The target is HosA, a transcriptional regulator from Escherichia coli. Its site is mostly helical, combining hydrophobic patches, charged side chains and a short loop.

Target sequence: MALRNKAFHQLRQLFQQHTARWQHELPDLTKPQYAVMRAIADKPGIEQVALIEAAVSTKATLAEMLARMENRGLVRREHDAADKRRRFVWLTAEGEKVLAAAIPIGDSVDEEFLGRLSAEEQELFMQLVRKMMNT

The starting binder is a 63-residue minibinder with three helices: MFEFQMILARALARALLEREKNGEFGEDDKEALDFLRFLAEDWFGSKKDGEKFLRDIYEEYNS

The predicted pose of the binder on its target:
């Protein structure tokens, strides 16, 4: 319990610092919106159910977020003609433009924190995170 | 990107839900739940949206 609580405290501070920097540099695009857009750009036409895991979201939260982004003209969706339950997601031209402008800024914010680690330390960090997840 | 924040949040949520399912949720788990609430609130940018996300996880787990 005591070690876990110290870890929670330190992680809270890290995430608060990153969020403050993000909000200062990218006030018009929330972290979850950015994460979803990056995942779509990585695999244009990704199936919506696959986006849940790729964007680390939930079914209901993702569906609501995609609907809002679609209404803003950032994404478009199509369903499979053969199985209308299957939906696929693309960025629109405007969505691509918004993301392209955001990427160098988001990378710079991330680099303020991850850049304090060597490449070897970053690899070790991710290995340890995966090990702790044990799933 | 700092997506590992939400990887941690989902893992913690599943662990706490499993403990509740098994009748094991107690006072020691309240600090972990508070941390989970922080992770979601911080990521989504408001208490309301963070709580909605956690409710969605809870409903999916119990459905």
């Amino acid at each position: 319990m005591a070690l876990r609580n110290k870890a929670f405290h330190q992680l809270r501070q890290l995430f608060q610092q990153h969020t403050a920097r993000w909000q200062h540099e990218l006030p018009d695009l929330t972290k979850p919106q950015y994460a979803v857009m990056r995942a779509i750009a990585d695999k244009p036409g990704i199936e919506q159910v696959a986006l849940i895991e790729a964007a680390v979201s939930t079914k209901a939260t993702l569906a609501e977020m995609l609907a809002r982004m679609e209404n803003r003209g950032l994404v478009r969706r199509e369903h499979d003609a053969a199985d209308k339950r299957r939906r696929f997601v693309w960025l629109t031209a405007e969505g691509e433009k918004v993301l392209a402008a955001a990427i160098p800024i988001g990378d710079s914010v991330d680099e303020e924190f991850l850049g304090r680690l060597s490449a070897e330390e970053q690899e070790l960090f991710m290995q340890l995170v995966r090990k702790m997840m044990n799933t | 990107m700092f997506e590992f924040q939400m990887i941690l949040a989902r893992a913690l949520a599943r662990a706490l839900l499993e403990r509740e399912k098994n009748g094991e949720f107690g006072e020691d788990d309240k600090e972990a739940l508070d941390f989970l609430r922080f992770l979601a609130e911080d990521w989504f940018g408001s208490k309301k949206d963070g709580e909605k996300f956690l409710r969605d996880i809870y409903e999916e787990y119990n459905s």

HosA's helices present residues such as Phe8, Phe15, Ala35, Asp110 and Met133, and its loop runs from Val56 to Thr58. All structures and binding effects here come from computation, and none has been measured experimentally.

Design 1 makes E3F and M6A in binder helix 1, F44H in helix 2 and D56S in helix 3. It is predicted to bind more tightly than the start, and all four mutations carry forward. Glu3 only grazes target Ala35, whereas Phe3 rests against Ala35 and Ala55, plausibly a better match for their methyl groups. Ala6 still touches target Val56, while His44 largely withdraws from Pro32 and Thr61. Ser56 hydrogen-bonds to target Thr58 in place of Thr61. No single mutation can be given the credit.

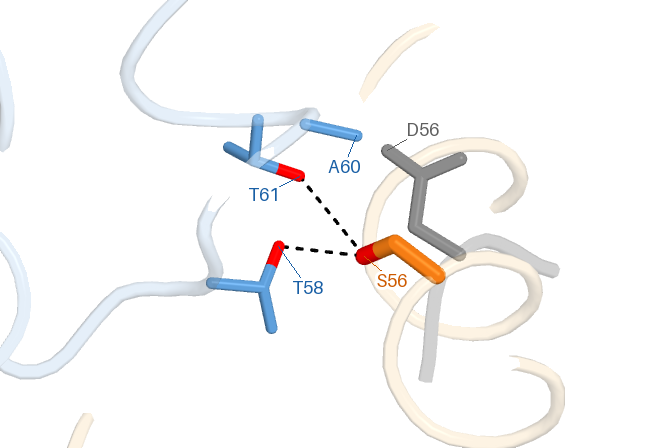
D56S beside target Thr58, Ala60 and Thr61, with the old side chain gray, the new one orange and target residues blue. In every panel, a dashed line is a polar contact in that particular model; the discussion ignores those that don't recur across predictions.

Design 2 introduces Q5E in helix 1 and the reversion S56D. The pair is predicted to be harmless but brings no gain, so it is dropped. Glu5 turns a hydrogen bond with target Lys31 into a salt bridge, and Asp56 hydrogen-bonds to both target Thr58 and Thr61. These polar contacts may only repay the cost of taking charges out of water.

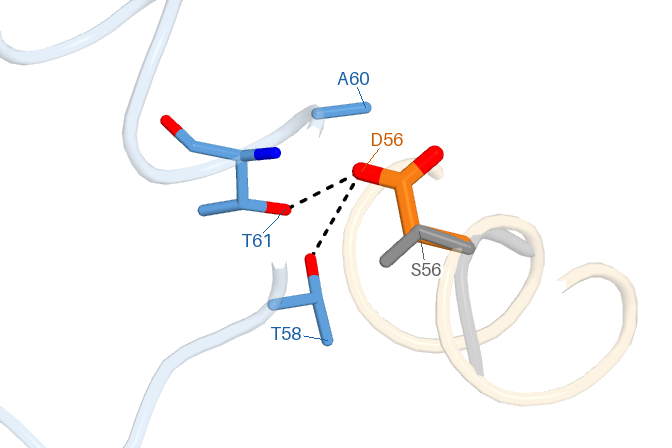
S56D near target Thr58, Ala60 and Thr61.

Design 3 pairs I7L in helix 1 with A32L in helix 2. It is predicted to bind more tightly and becomes the best design so far. The partners are unchanged: binder residue 7 meets target Val56 and Met133, and residue 32 meets Phe8. A better hydrophobic fit is possible, though the contacts alone do not explain the gain.

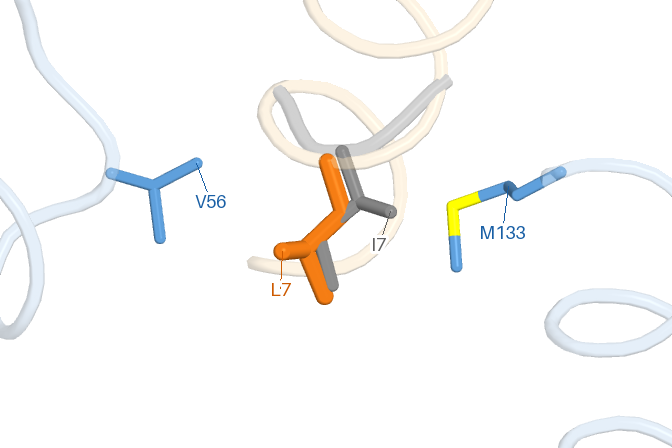
I7L with target Val56 and Met133.

Design 4 combines M1K and F2I in the binder's N-terminal loop with R10H in helix 1 and E60Q in helix 3. It is predicted to bind far more weakly than the best design so far and is discarded. No reliable bound arrangement emerges, so only the old contacts offer clues. Phe2 had nestled among target Phe15, His18, Phe113 and Leu114, a pocket that isoleucine may fill poorly. Met1 had touched target Tyr34 and Ala35, Arg10 had paired with Glu53, and Glu60 had hydrogen-bonded to the Lys59 backbone. Disturbing any of these could contribute.

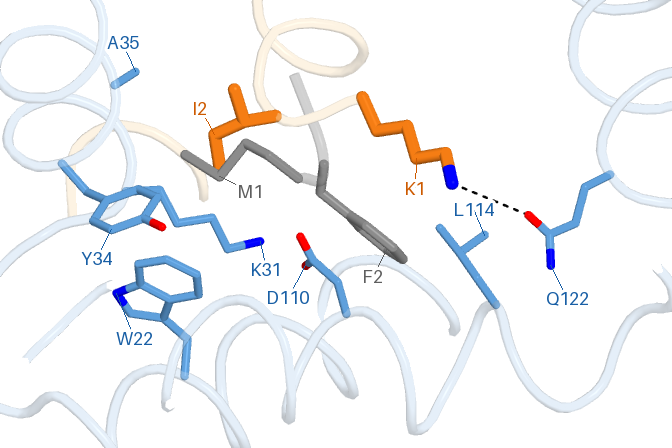
F2I and M1K with target Trp22, Tyr34, Ala35, Asp110 and Leu114.

Design 5 restores four starting residues through F3E, A6M, L7I and L32A. The combination is predicted to be very harmful and is not kept. Glu3 replaces a nonpolar contact on target Ala35 with a negative charge near Asp110. The binder shifts, its Phe2 leaves target Phe15, His18 and Leu114, and residue 7 loses Val56. Charge repulsion may help drive this displacement.

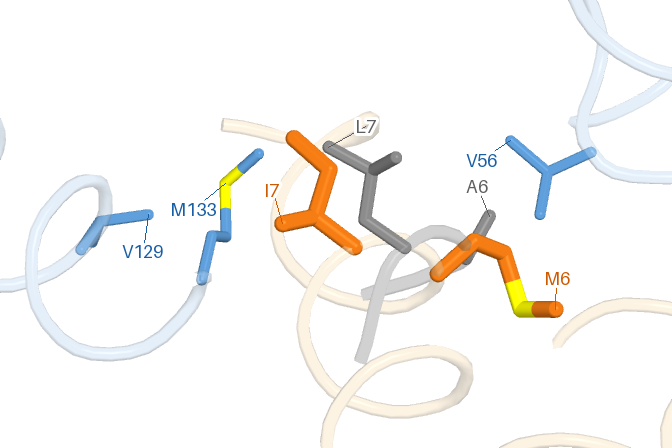
L7I and A6M near target Val56, Val129 and Met133.

Design 6, with M1Y in the loop and F4M in helix 1, is predicted to bind more weakly and is set aside. Tyr1 retains methionine's contacts and adds target Trp22. However, Met4 lacks the ring's contact with target Phe15, and binder Leu7 and Ala11 lose Met133. Looser packing along helix 1 is a plausible cause.

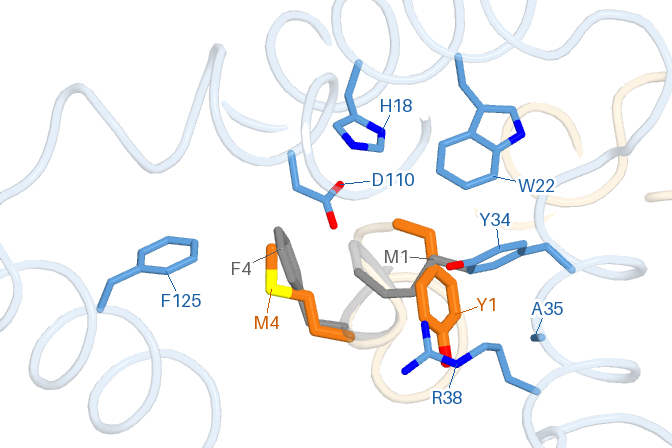
M1Y and F4M with target Trp22, Tyr34, Ala35 and Phe125.

Design 7 carries M1G and L32Q. These are predicted to be harmless, and design 3 remains the best design so far. Gly1 gives up target Tyr34 and Ala35 but keeps the backbone hydrogen bond to Asp110, which needs no side chain. Gln32 still lies against target Phe8. Neither replaced side chain appears essential.

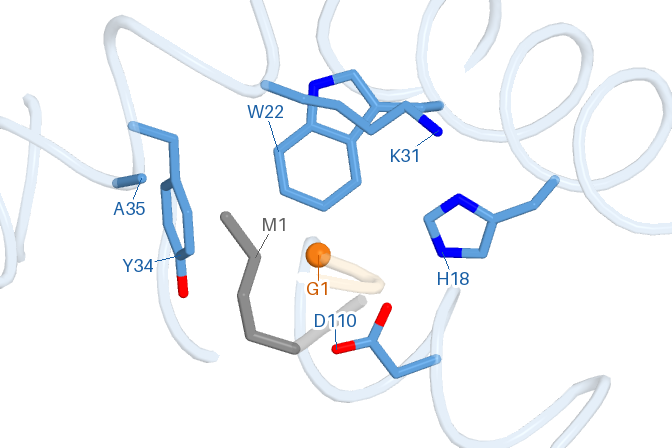
M1G beside target Tyr34, Ala35 and Asp110.

Design 8 makes M1L, F2N and, in helix 1, A11V. It is predicted to bind far more weakly and is dropped. The binder cannot be placed with confidence. Small, polar asparagine seems a poor substitute for Phe2 in a largely hydrophobic pocket. Valine might also crowd target Met133, which Ala11 had touched, and the effect of Leu1 cannot be separated.

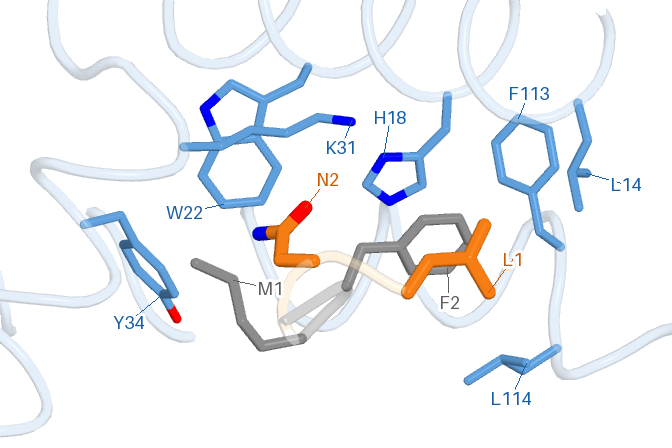
M1L and F2N with target Leu14, His18, Phe113 and Leu114, the old binder overlaid on the new pose.

Design 9 places R14K, L32A and K48E in helices 1, 2 and 3, respectively. The set is predicted to be slightly helpful and carries forward. Binder positions 14 and 48 make no lasting contact with HosA before or after, and alanine still reaches target Phe8. Binder Phe2 gains target Leu14, but the small improvement has no clear cause. Leucine at position 32 looks dispensable.

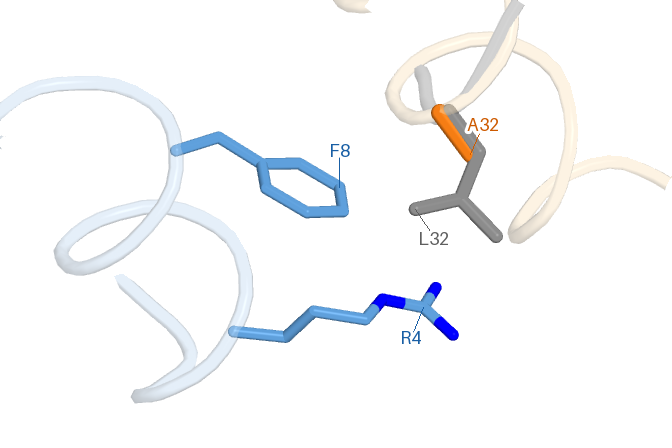
L32A near target Arg4 and Phe8.

Design 10 introduces F3M, D42L in helix 2, and E60Y. It is predicted to bind far more weakly than design 9, which stays in place. Phe3 had covered target Ala35, Ala55 and Val56, a patch Met3 only skims. Leu42 adds target Phe15 but loses aspartate's hydrogen bond to Thr19. Tyr60 gives up target Thr58 and the Lys59 backbone. Losses on all three helices may be adding up.

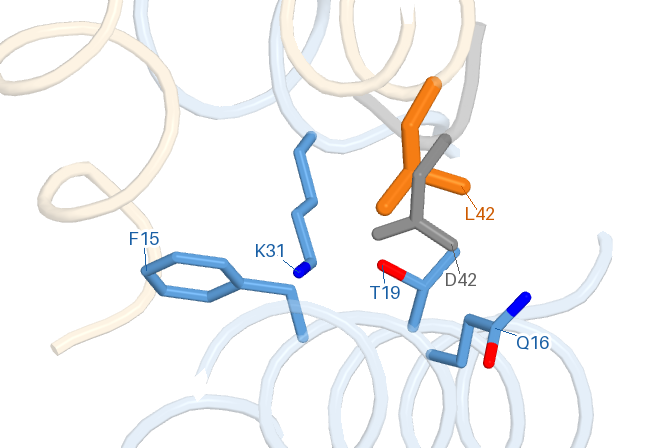
D42L with target Phe15, Gln16, Thr19 and Lys31.

Design 11 joins F3D to W43Y in helix 2. The pair is predicted to be harmful and is discarded. Tyr43 lies against target Lys31 and Pro32 as tryptophan did, while Asp3 finds no stable partner. Binder Met1 also moves off target Trp22, Tyr34 and Ala35. The lost ring at position 3 is the likelier cause, although it is not tested alone.

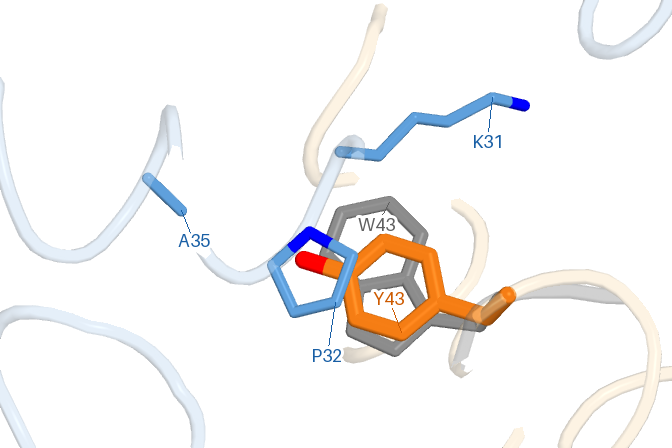
W43Y beside target Lys31, Pro32 and Ala35.

Design 12 makes D49E and F53Y, both in helix 3. It is predicted to bind more tightly and becomes the best design so far. Tyr53 preserves the ring's contacts with target Ser57, Thr58 and Thr61 and adds a hydrogen bond to the Val56 backbone. Glu49 loses a salt bridge with target Arg68 and remains near the like-charged Glu64. The contacts therefore suggest tyrosine's hydroxyl as the benefit, without proving it.

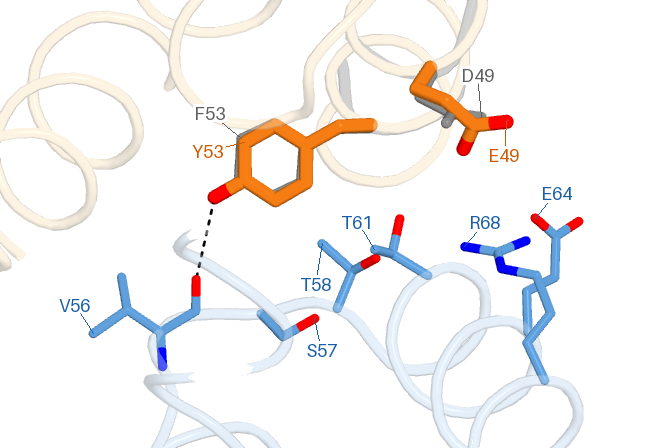
F53Y and D49E with target Val56, Ser57, Thr58, Thr61, Glu64 and Arg68.

Design 13 combines Q5L, F35M, F38D and E60N. It is predicted to bind far more weakly and is not kept. No dependable complex is obtained. Previously, Phe35 and Phe38 in binder helix 2 together covered target Phe8, Leu11, Arg12, Phe15 and Gln16. Flexible methionine and short, charged aspartate probably cannot replace those broad rings, though the other two mutations may also matter.

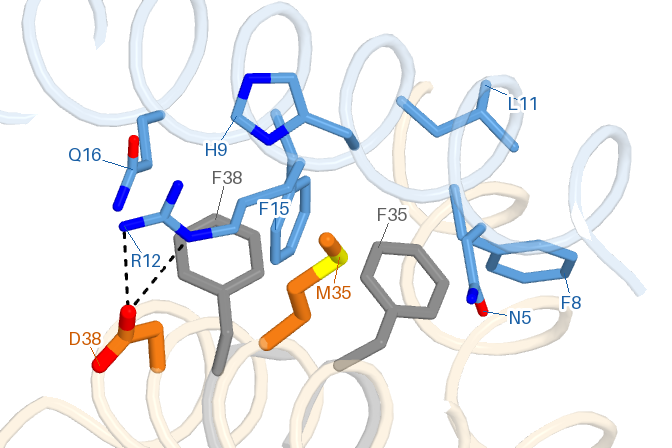
F35M and F38D along target Phe8, Leu11, Arg12, Phe15 and Gln16.

Design 14 carries F2H, Q5E and, in helix 1, L8Y. Together they are predicted to be very harmful and are dropped. His2 leaves the pocket Phe2 had occupied and settles by target Ala54 and Val56, while binder Met1 and Phe3 rearrange. Glu5 gains a salt bridge with target Lys31 and Tyr8 adds Phe8, apparently without compensating. Histidine, though aromatic, may be too polar for the pocket.

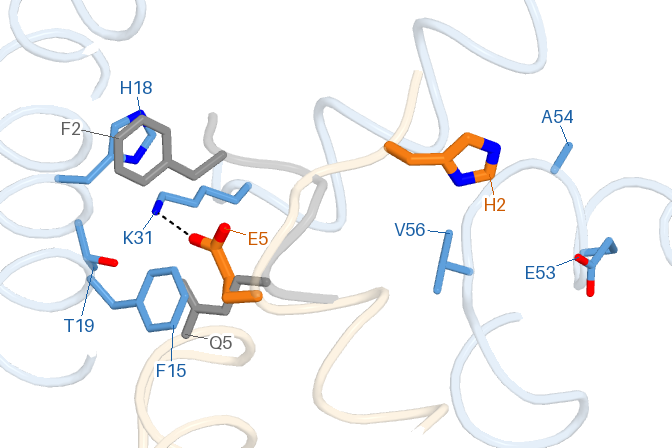
F2H and Q5E with target Phe15, His18, Lys31, Ala54 and Val56, the old binder overlaid on the new pose.

Design 15, with the reversions F3E and Y53F, is predicted to bind far more weakly and is set aside. Glu3 keeps target Val56 but loses Ala35 and Ala55. Phe53 retains its ring contacts but cannot hydrogen-bond to the target's Val56 backbone, and binder Lys52 loses its salt bridge with Glu64. Both mutations may contribute.

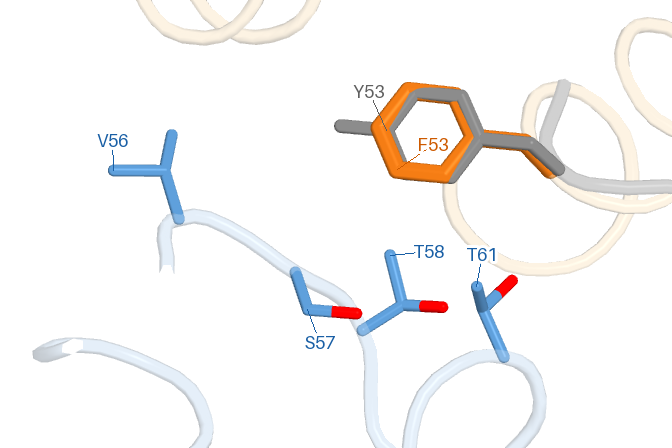
Y53F beside target Val56, Ser57, Thr58 and Thr61.

Design 12 is the best overall. It is predicted to bind far more tightly than the start, with a confidently modelled interface, and it carries E3F, M6A, I7L, R14K, F44H, K48E, D49E, F53Y and D56S.

Final sequence: MFFFQALLARALAKALLEREKNGEFGEDDKEALDFLRFLAEDWHGSKEEGEKYLRSIYEEYNS

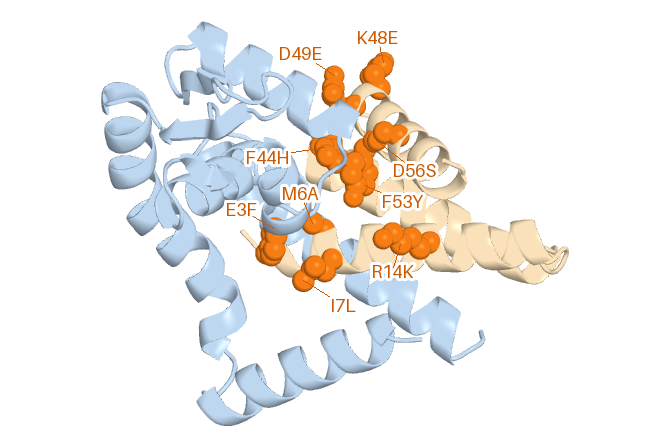
The final complex, with HosA pale blue, the binder pale orange and side chains that differ from the start as orange spheres.

The predictions favor a binder with a hydrophobic, aromatic N-terminus. Its Phe2 fills the pocket of target Leu14, Phe15, His18, Phe113 and Leu114. Phe3 covers target Ala35, Ala55 and Val56, and Phe4 reaches target Phe15, Phe125, Met126 and Val129. Further along, the favored design sets Leu7 against target Val56 and Met133, and the rings of Phe35 and Phe38 along the target helix bearing Phe8 and Arg12.

Around this core, the predictions favor polar groups with specific partners: binder Asp42 with target Thr19, Tyr53 with the Val56 backbone, and Glu60 with the Lys59 backbone. Binder positions 32 and 56 tolerate some variation, and position 1 accepts glycine. Because every design changes several residues, these preferences remain inferences. They argue against small or polar replacements for Phe2, acidic residues at position 3, and giving up the rings at positions 2, 3, 4, 35 and 38.